Nanobody design against a Phyllobacteriaceae head-tail connector protein

Target, the head-tail connector protein: MAEPVTLADLKLFARIDDDAEDALITALGVSAREFIEQATGHTFDETAPERAKLAIKGLTAHWFENRTPLGTIPENGPPLPMHVRSIIHQLTDWTKLGEPEPTP

Starting nanobody, numbered sequentially along the chain: QVQLQESGGGLVQPGGSLTLSCAASGYTSSLLAMGWFRQAPGKENEGVAAIHLLVGITTYADSVKGRFTISRDNAKDTVYLRMNSLKPEDTAIYYCASAEGLDGGRMRPDYWGQGTQVTVSS

The two are predicted to dock like this:
Amino acid sequence: MAEPVTLADLKLFARIDDDAEDALITALGVSAREFIEQATGHTFDETAPERAKLAIKGLTAHWFENRTPLGTIPENGPPLPMHVRSIIHQLTDWTKLGEPEPTP
Amino acid sequence: QVQLQESGGGLVQPGGSLTLSCAASGYTSSLLAMGWFRQAPGKENEGVAAIHLLVGITTYADSVKGRFTISRDNAKDTVYLRMNSLKPEDTAIYYCASAEGLDGGRMRPDYWGQGTQVTVSS
């Protein structure tokens, strides 16, 4: 239930030392966690691996500095940081194709 | 709303090759995966191949490994399934599927195409 990366840790990583944008930084941190979860297929809480926490922090800082709309296929937009992509690659457990869906 | 359009199906002799394509359009949210499923007459739908659109990792059903290759054209949001060494048991309707996320290490299809028939006649 707890977020894997706290607001304090997000601010420390991004070198932010005031409280003016705490609500924005918190929302970006939640969005970054959700993005990493969707991309890897895992869920994360405060016990998450350190590399998952690093990816969340790195993605939060990236969006904070660029403040662009979130997208999962931004081939022509701002690129995701290379270390975030690498961590997603490392954490993605792609051993199954998914379950068949009844046709509509 | 996301729309998927398959093409490239048809009739082919055993041992032959065929390439399917699937173009995705109309979406406003990011897709994370695309792949192919197939349904033969009287059988359940089964996964064939999938590609992770963010990091490029691919996965295949055991029955097609070494024969089929999934790939993506990043410029057009199109995925391809190159099918070599086709066998009569590959005969099926092939469906393109796409997903906005993974769940438990699996593609979680959110959108489906209309299907394209592949027939491998002996």
């Amino acid at each position: 239930m707890a977020e894997p990366v706290t607001l304090a840790d997000l601010k420390l990583f991004a070198r932010i030392d005031d409280d003016a944008e705490d609500a924005l930084i918190t929302a970006l941190g939640v969005s970054a966690r959700e993005f990493i979860e969707q991309a890897t297929g895992h869920t994360f809480d405060e016990t998450a691996p350190e590399r998952a926490k690093l990816a969340i922090k790195g993605l939060t800082a990236h969006w904070f500095e660029n403040r662009t709309p979130l997208g999962t296929i931004p081939e022509n937009g701002p690129p995701l940081p290379m270390h975030v992509r690498s961590i997603i690659h490392q954490l993605t457990d792609w051993t199954k194709l998914g379950e068949p869906e009844p046709t509509p | 709303q996301v729309q998927l359009q398959e093409s490239g199906g048809g009739l082919v002799q055993p041992g032959g090759s065929l390439t399917l394509s699937c173009a995705a359009s109309g979406y406003t949210s990011s897709l994370l995966a695309m792949g192919w499923f197939r349904q033969a007459p009287g059988k359940e739908n089964e996964g064939v191949a999938a590609i992770h659109l963010l990091v490029g990792i691919t996965t295949y059903a055991d029955s097609v490994k070494g024969r089929f290759t999934i790939s993506r054209d990043n410029a057009k949001d199109t995925v391809y399934l190159r099918m070599n060494s086709l066998k009569p048991e590959d005969t099926a309707i092939y469906y393109c599927a796409s997903a906005e996320g993974l769940d438990g290490g699996r593609m979680r299809p959110d959108y489906w195409g209309q299907g394209t028939q592949v027939t491998v006649s002996s």

Every structure and every effect on binding described here comes from computation, not experiment.

Mutant 1. Where Ser30Gly + Leu32Phe + His52Val + Arg106Gly is made, the binder's predicted affinity slips, and the starting design remains the template. No reliable pose emerges. Valine cannot reproduce His52's side-chain hydrogen bond to the target's Ala39 backbone, and glycine cannot keep Arg106's salt bridge to target Glu99; either loss could matter.

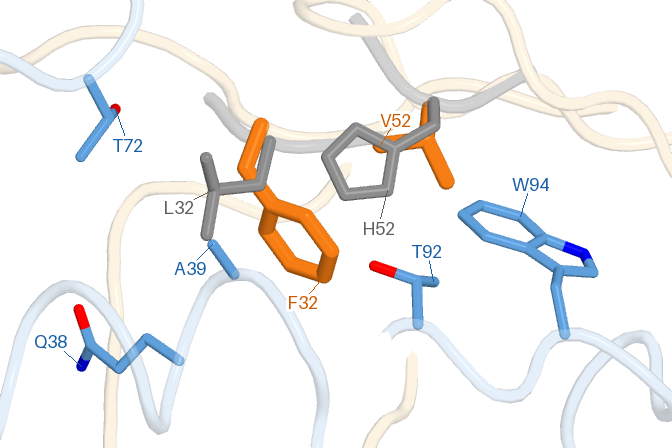
Leu32Phe and His52Val overlaid on the template's pose near target Gln38, Ala39 and Trp94, with old side chains gray, new ones orange and target residues blue. Only one of the repeated predictions is pictured each time, with dashes for its possible hydrogen bonds; the text goes by what most predictions agree on, which may be fewer bonds.

Mutant 2. Predicted affinity following His52Trp + Leu54Lys + Glu100Arg + Asp103Tyr turns out lower, and the binder's placement is uncertain. Leu54 packs against the target's Phe35, Leu80 and Ile88, a greasy patch that probably disfavors a charge. Tryptophan may also crowd His52's site.

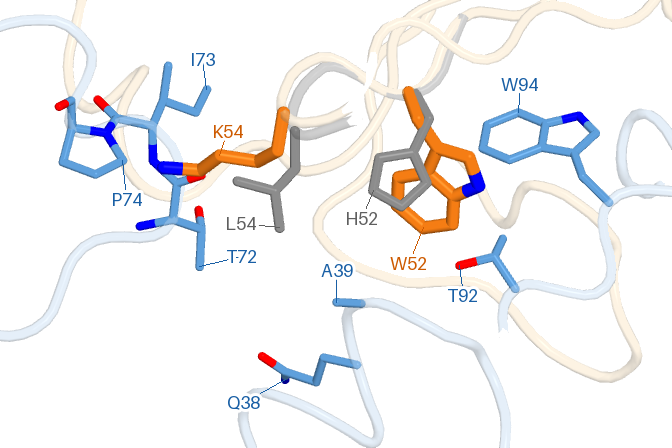
Leu54Lys and His52Trp overlaid on the template's pose near target Ala39, Thr72 and Trp94.

Mutant 3. For binding to the target, Val55Gly + Gly101Ala is predicted to be harmful, leaving no dependable pose. Val55 rests on the target's Ile88 and His89, and glycine has no side chain to cover them. The added methyl at binder position 101 may also contribute.

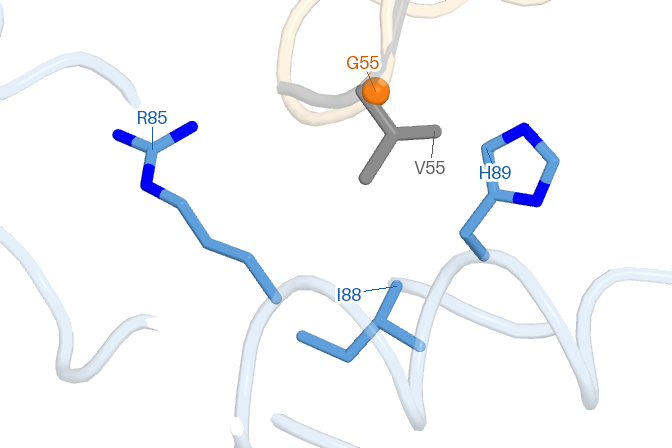
Val55Gly overlaid on the template's pose beside target Arg85, Ile88 and His89.

Mutant 4. Modelled binding after Ile57Thr + Arg106Asp is about the same, so the template stays. Thr57 still touches the target's His89 but loses Thr92. Arg106 pairs with target Glu99 while sitting near the like-charged Lys96; aspartate instead packs on Lys96 and faces a like charge in Glu99. With both charges nearby, either sign probably brings a trade-off.

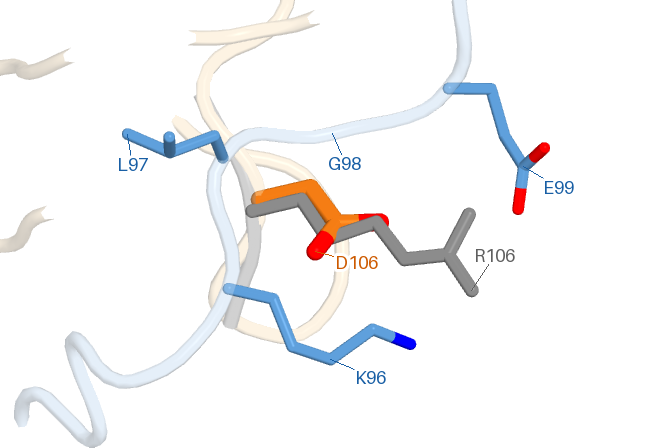
Arg106Asp beside target Lys96, Gly98 and Glu99.

Mutant 5. With Leu53Ile + Ile57Phe, the binder is expected to hold the target less firmly. Leu53 has no steady contact, whereas Ile57 lies against the target's His89 and Thr92. An aromatic ring may be too bulky there, though no trustworthy pose shows this.

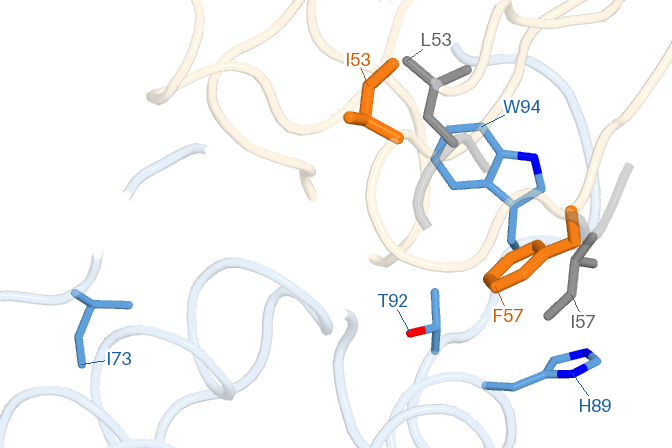
Ile57Phe and Leu53Ile near target His89, Thr92 and Trp94.

Mutant 6. Where Leu54Asp + Leu102Phe is made, computed affinity drops and the pose becomes doubtful. Aspartate brings a charge to Leu54's hydrophobic patch. Leu102 packs on the target's Ala39, Thr40 and Trp94 and forms a backbone hydrogen bond with Gln38, an arrangement a larger ring could disturb.

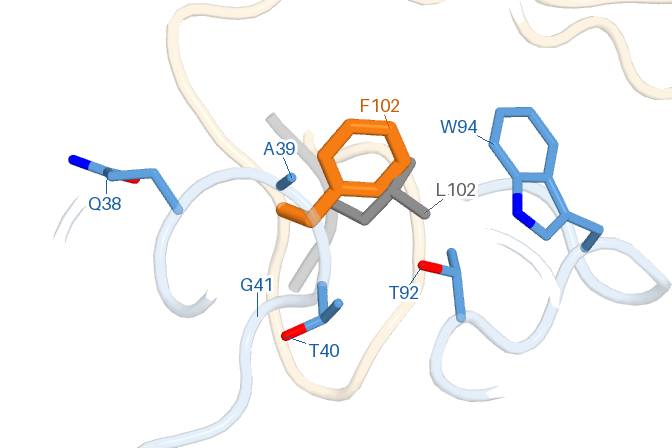
Leu102Phe near target Gln38, Thr40 and Trp94.

Mutant 7. Predicted affinity following Leu54Val + Ile57Glu + Asp103Leu + Arg106Ile is lower, with no clear placement. Valine shortens the binder's reach toward target Phe35 and Leu80, while glutamate puts a charge where Ile57 offers nonpolar packing. Neither can be singled out.

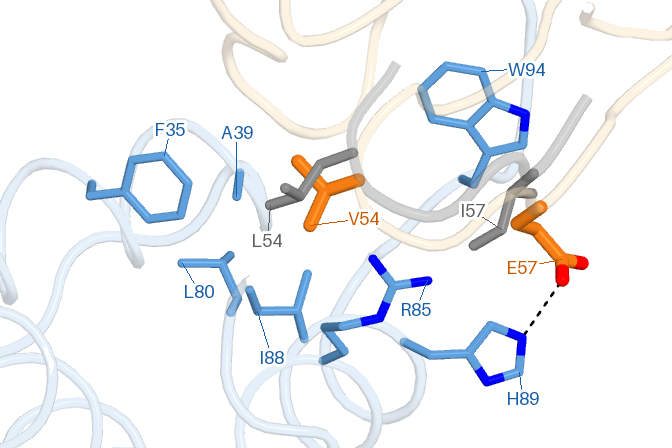
Leu54Val and Ile57Glu near target Phe35, Leu80, Ile88 and His89.

Mutant 8. For binding, Ser30Gly + Arg106Gly is predicted to be detrimental, so this half of mutant 1 suffices to unsettle the pose. Ser30 makes no steady contact. Since aspartate is tolerated at binder position 106 in mutant 4, lost packing or extra loop flexibility seems a likelier cause than the lost salt bridge.

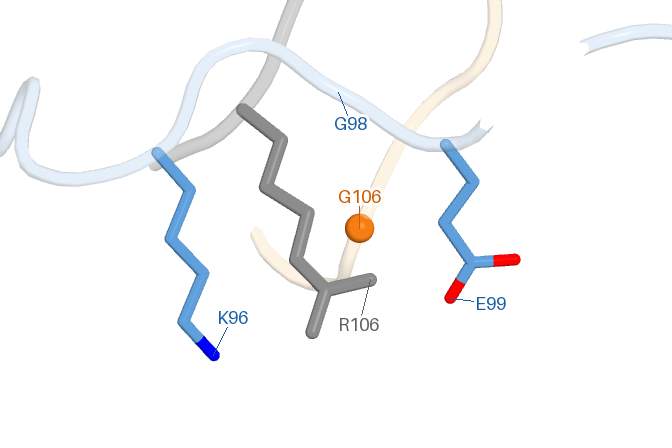
Arg106Gly overlaid on the template's pose beside target Lys96, Gly98 and Glu99.

Mutant 9. Modelled binding after Leu32Met + Pro109Ser is stronger, and this mutant becomes the template. Leu32 packs on the target's Gln38 and Ala39; the longer, flexible methionine keeps Ala39 and reaches Phe35. Binder position 109 only grazes target Glu101 either way. The new hydrophobic contact is a plausible cause, although removing proline could also alter CDR3.

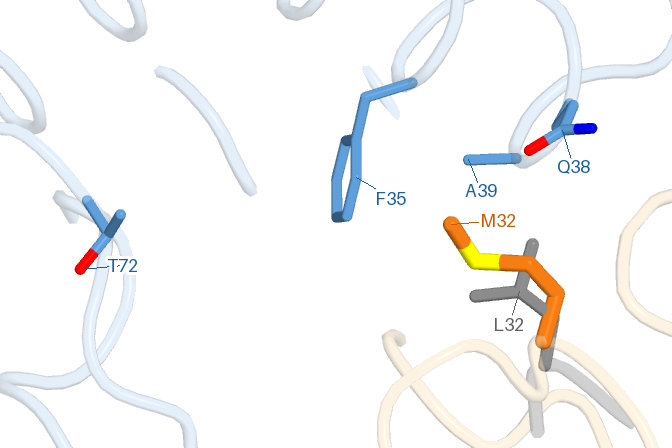
Leu32Met beside target Phe35, Gln38 and Ala39.

Mutant 10. With Gly101Asp + Asp103Asn + Gly104Ser + Met107Tyr, the binder is expected to hold the target far less firmly, and it finds no convincing pose. Gly104 shares a backbone hydrogen bond with target Gly41; the other three make only glancing contact. Replacing two glycines together may distort CDR3.

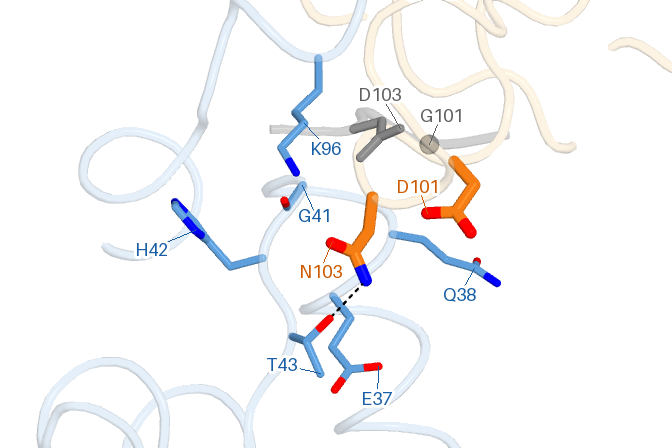
Asp103Asn and Gly101Asp near target Glu37, Gln38 and Gly41.

Mutant 11. Where Met32Tyr + Gly105Asn is made, predicted affinity falls sharply and the placement is unreliable. A rigid ring may not fit where Met32 meets the target's Phe35 and Ala39. Gly105 skims target Asp93 through Lys96 and may have little room for a side chain.

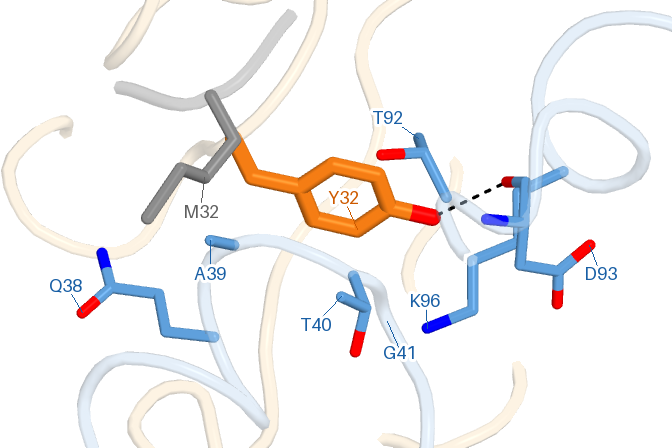
Met32Tyr near target Gln38, Ala39 and Thr40.

Mutant 12. Computed affinity following Ile51Leu + Gly101Thr + Gly105Ser + Arg106Ser turns out much lower, without a credible pose. In this template Arg106 packs on the target's Lys96 and Gly98, which a small serine may cover poorly. The other positions scarcely meet the target, so any effect of theirs may come through loop shape.

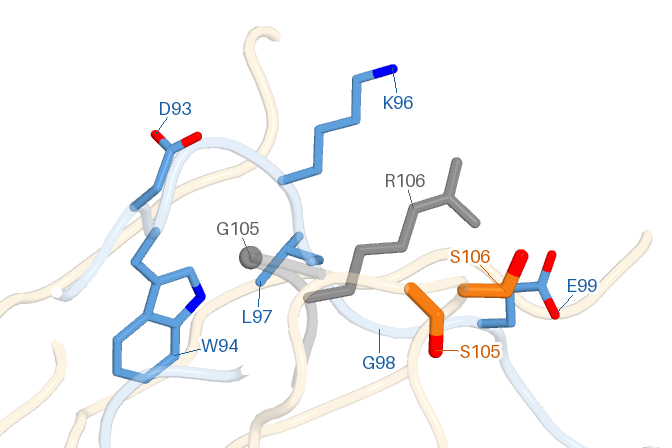
Arg106Ser and Gly105Ser overlaid on the template's pose near target Trp94, Lys96 and Gly98.

Mutant 13. For binding, Gly101Val + Leu102Lys is predicted to be very harmful, and the pose is unresolved. Lysine puts a charge where Leu102 packs on the target's Thr40 and Trp94. A branched neighbor might also strain that residue's backbone bond to target Gln38.

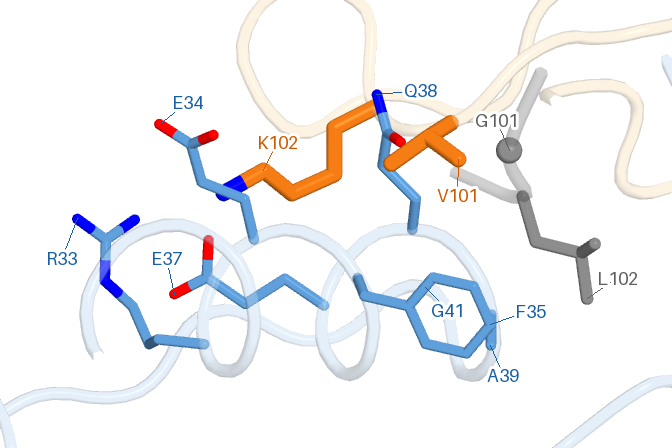
Leu102Lys and Gly101Val overlaid on the template's pose near target Glu37, Gln38 and Ala39.

Mutant 14. Modelled binding after Leu54Tyr + Leu102Pro + Gly104Ala + Ser109Ala is far weaker, with no settled placement. Proline lacks a backbone NH and constrains the chain, which could break Leu102's hydrogen bond to target Gln38. Tyrosine may also overfill Leu54's site.

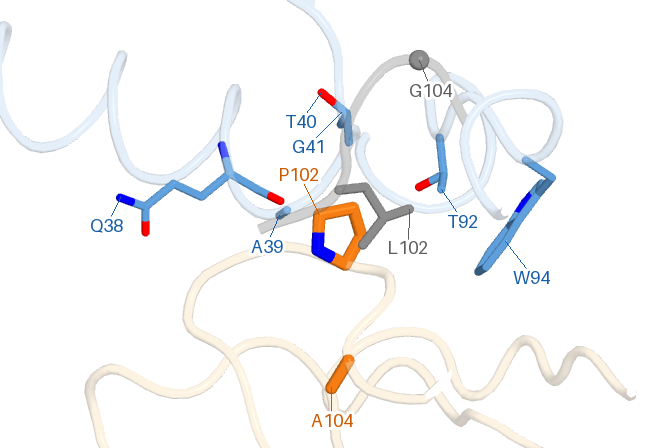
Leu102Pro and Gly104Ala near target Gln38, Gly41 and Trp94.

Mutant 15. With Ala50Gly + Leu102Ser + Gly105Arg + Ser109Trp, the binder is expected to grip much more loosely, and its pose is uncertain. Ala50 and Leu102 both pack on the target's Trp94, so shrinking them probably uncovers that ring. The two bulky additions may compound the loss.

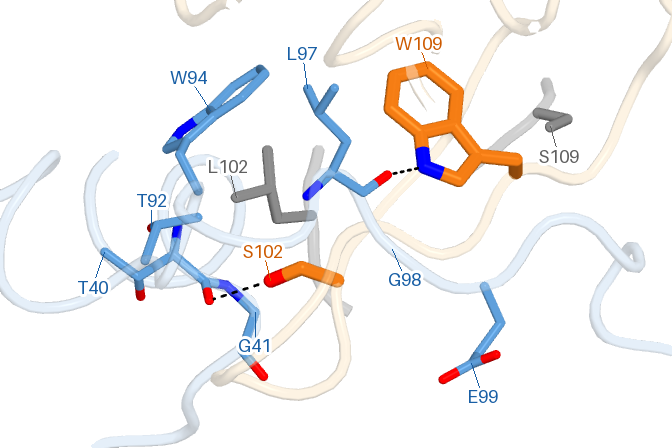
Leu102Ser and Ser109Trp near target Thr40, Trp94 and Glu99.

Mutant 16. Where Thr28Tyr + Leu54Ile + Thr59Ile + Arg106Leu is made, predicted affinity climbs, giving a new template. Ile59 keeps threonine's contacts with the target's Trp94 and Leu97 and adds Thr95 and Lys96. Leu106 packs on target Lys96 and Gly98 without arginine's like charge. Ile54 retains target Phe35 and Ile88 but loses Leu80 and a backbone hydrogen bond to Arg85, and binder position 28 still has no steady contact. Broader packing and less repulsion plausibly explain the gain, though no replacement is isolated.

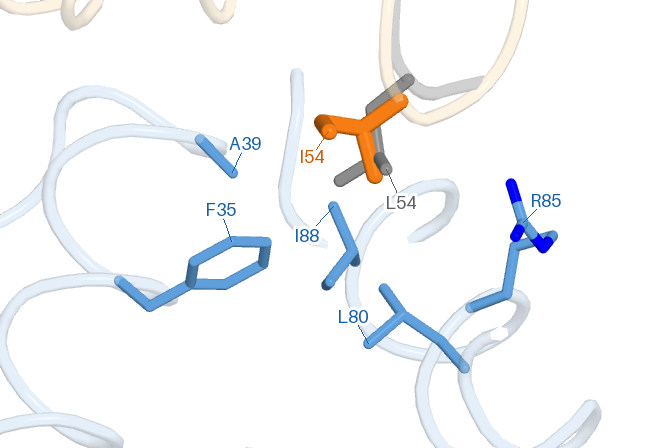
Leu54Ile beside target Phe35, Leu80, Arg85 and Ile88.

Mutant 17. Predicted affinity following Asp103Glu + Gly104Asn turns out higher, and this mutant takes over as the template. Asp103's light touch on target Gly41 and Gly104's backbone hydrogen bond to it both disappear, and neither new residue makes steady contact. The contacts do not explain the gain.

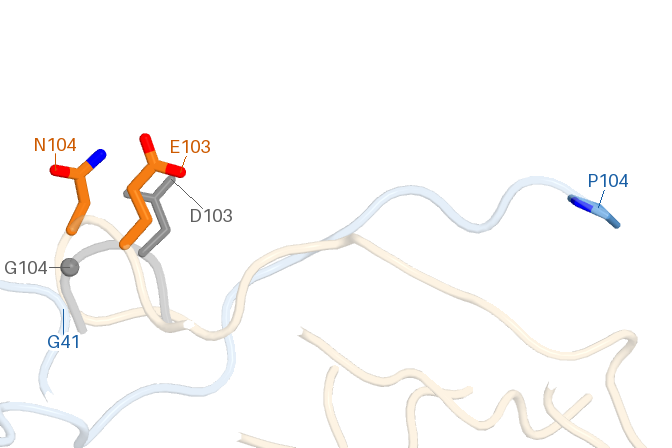
Gly104Asn and Asp103Glu near target Gly41 and Pro104.

Mutant 18. For binding, His52Val + Ser109Lys is predicted to be strongly harmful, leaving no reliable pose. His52 hydrogen-bonds to the target's Ala39 backbone and packs on Ala39 and Trp94, whereas Ser109 merely brushes target Pro100 and Glu101. Losing the histidine is the likelier cause, though lysine cannot be excluded.

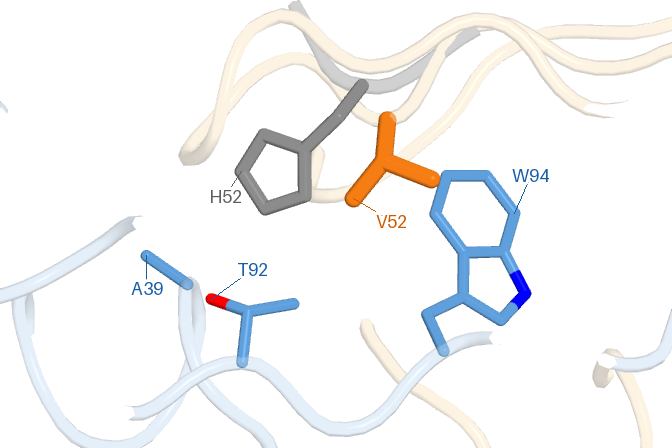
His52Val overlaid on the template's pose beside target Ala39, Thr92 and Trp94.

The best design is mutant 17, which carries Thr28Tyr + Leu32Met + Leu54Ile + Thr59Ile + Asp103Glu + Gly104Asn + Arg106Leu + Pro109Ser. Its predicted binding is far better than the starting design's, with moderate confidence in the modelled interface.

Final nanobody: QVQLQESGGGLVQPGGSLTLSCAASGYYSSLMAMGWFRQAPGKENEGVAAIHLIVGITIYADSVKGRFTISRDNAKDTVYLRMNSLKPEDTAIYYCASAEGLENGLMRSDYWGQGTQVTVSS

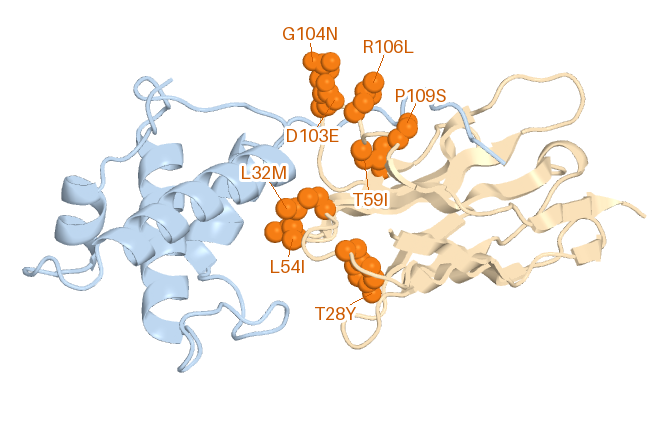
The final complex, with the target pale blue, the binder pale orange and side chains that differ from the start as orange spheres.

The predictions favor a largely nonpolar binding face anchored by a few hydrogen bonds. The target's Trp94 is central, covered by the binder's Ala33, Ala50, His52, Ile59, Leu102 and Met107. His52 and Leu102 also bond to the target backbone at Ala39 and Gln38, and both are best kept, since every mutant replacing either fares worse.

Along the target's helices, the models prefer medium-sized hydrophobic side chains: binder Met32 and Ile54 against Phe35, Val55 against Ile88 and His89, and Ile57 against His89 and Thr92. Ile54's backbone bond to target Arg85 reappears in the final model. Along the target's tail, they favor binder Ile59 near Leu97 and an uncharged Leu106 near Lys96, while framework Phe37, Asn45 and Trp112 meet the target's Pro100 to Pro102 stretch.

The predictions argue against aromatic rings at binder positions 32, 54, 57 and 102, charges at 54, 57 and 102, glycine at 55 or 106, and replacing Gly101 or Gly105. Each of these appears only alongside other replacements, so they are cautions rather than separately established effects.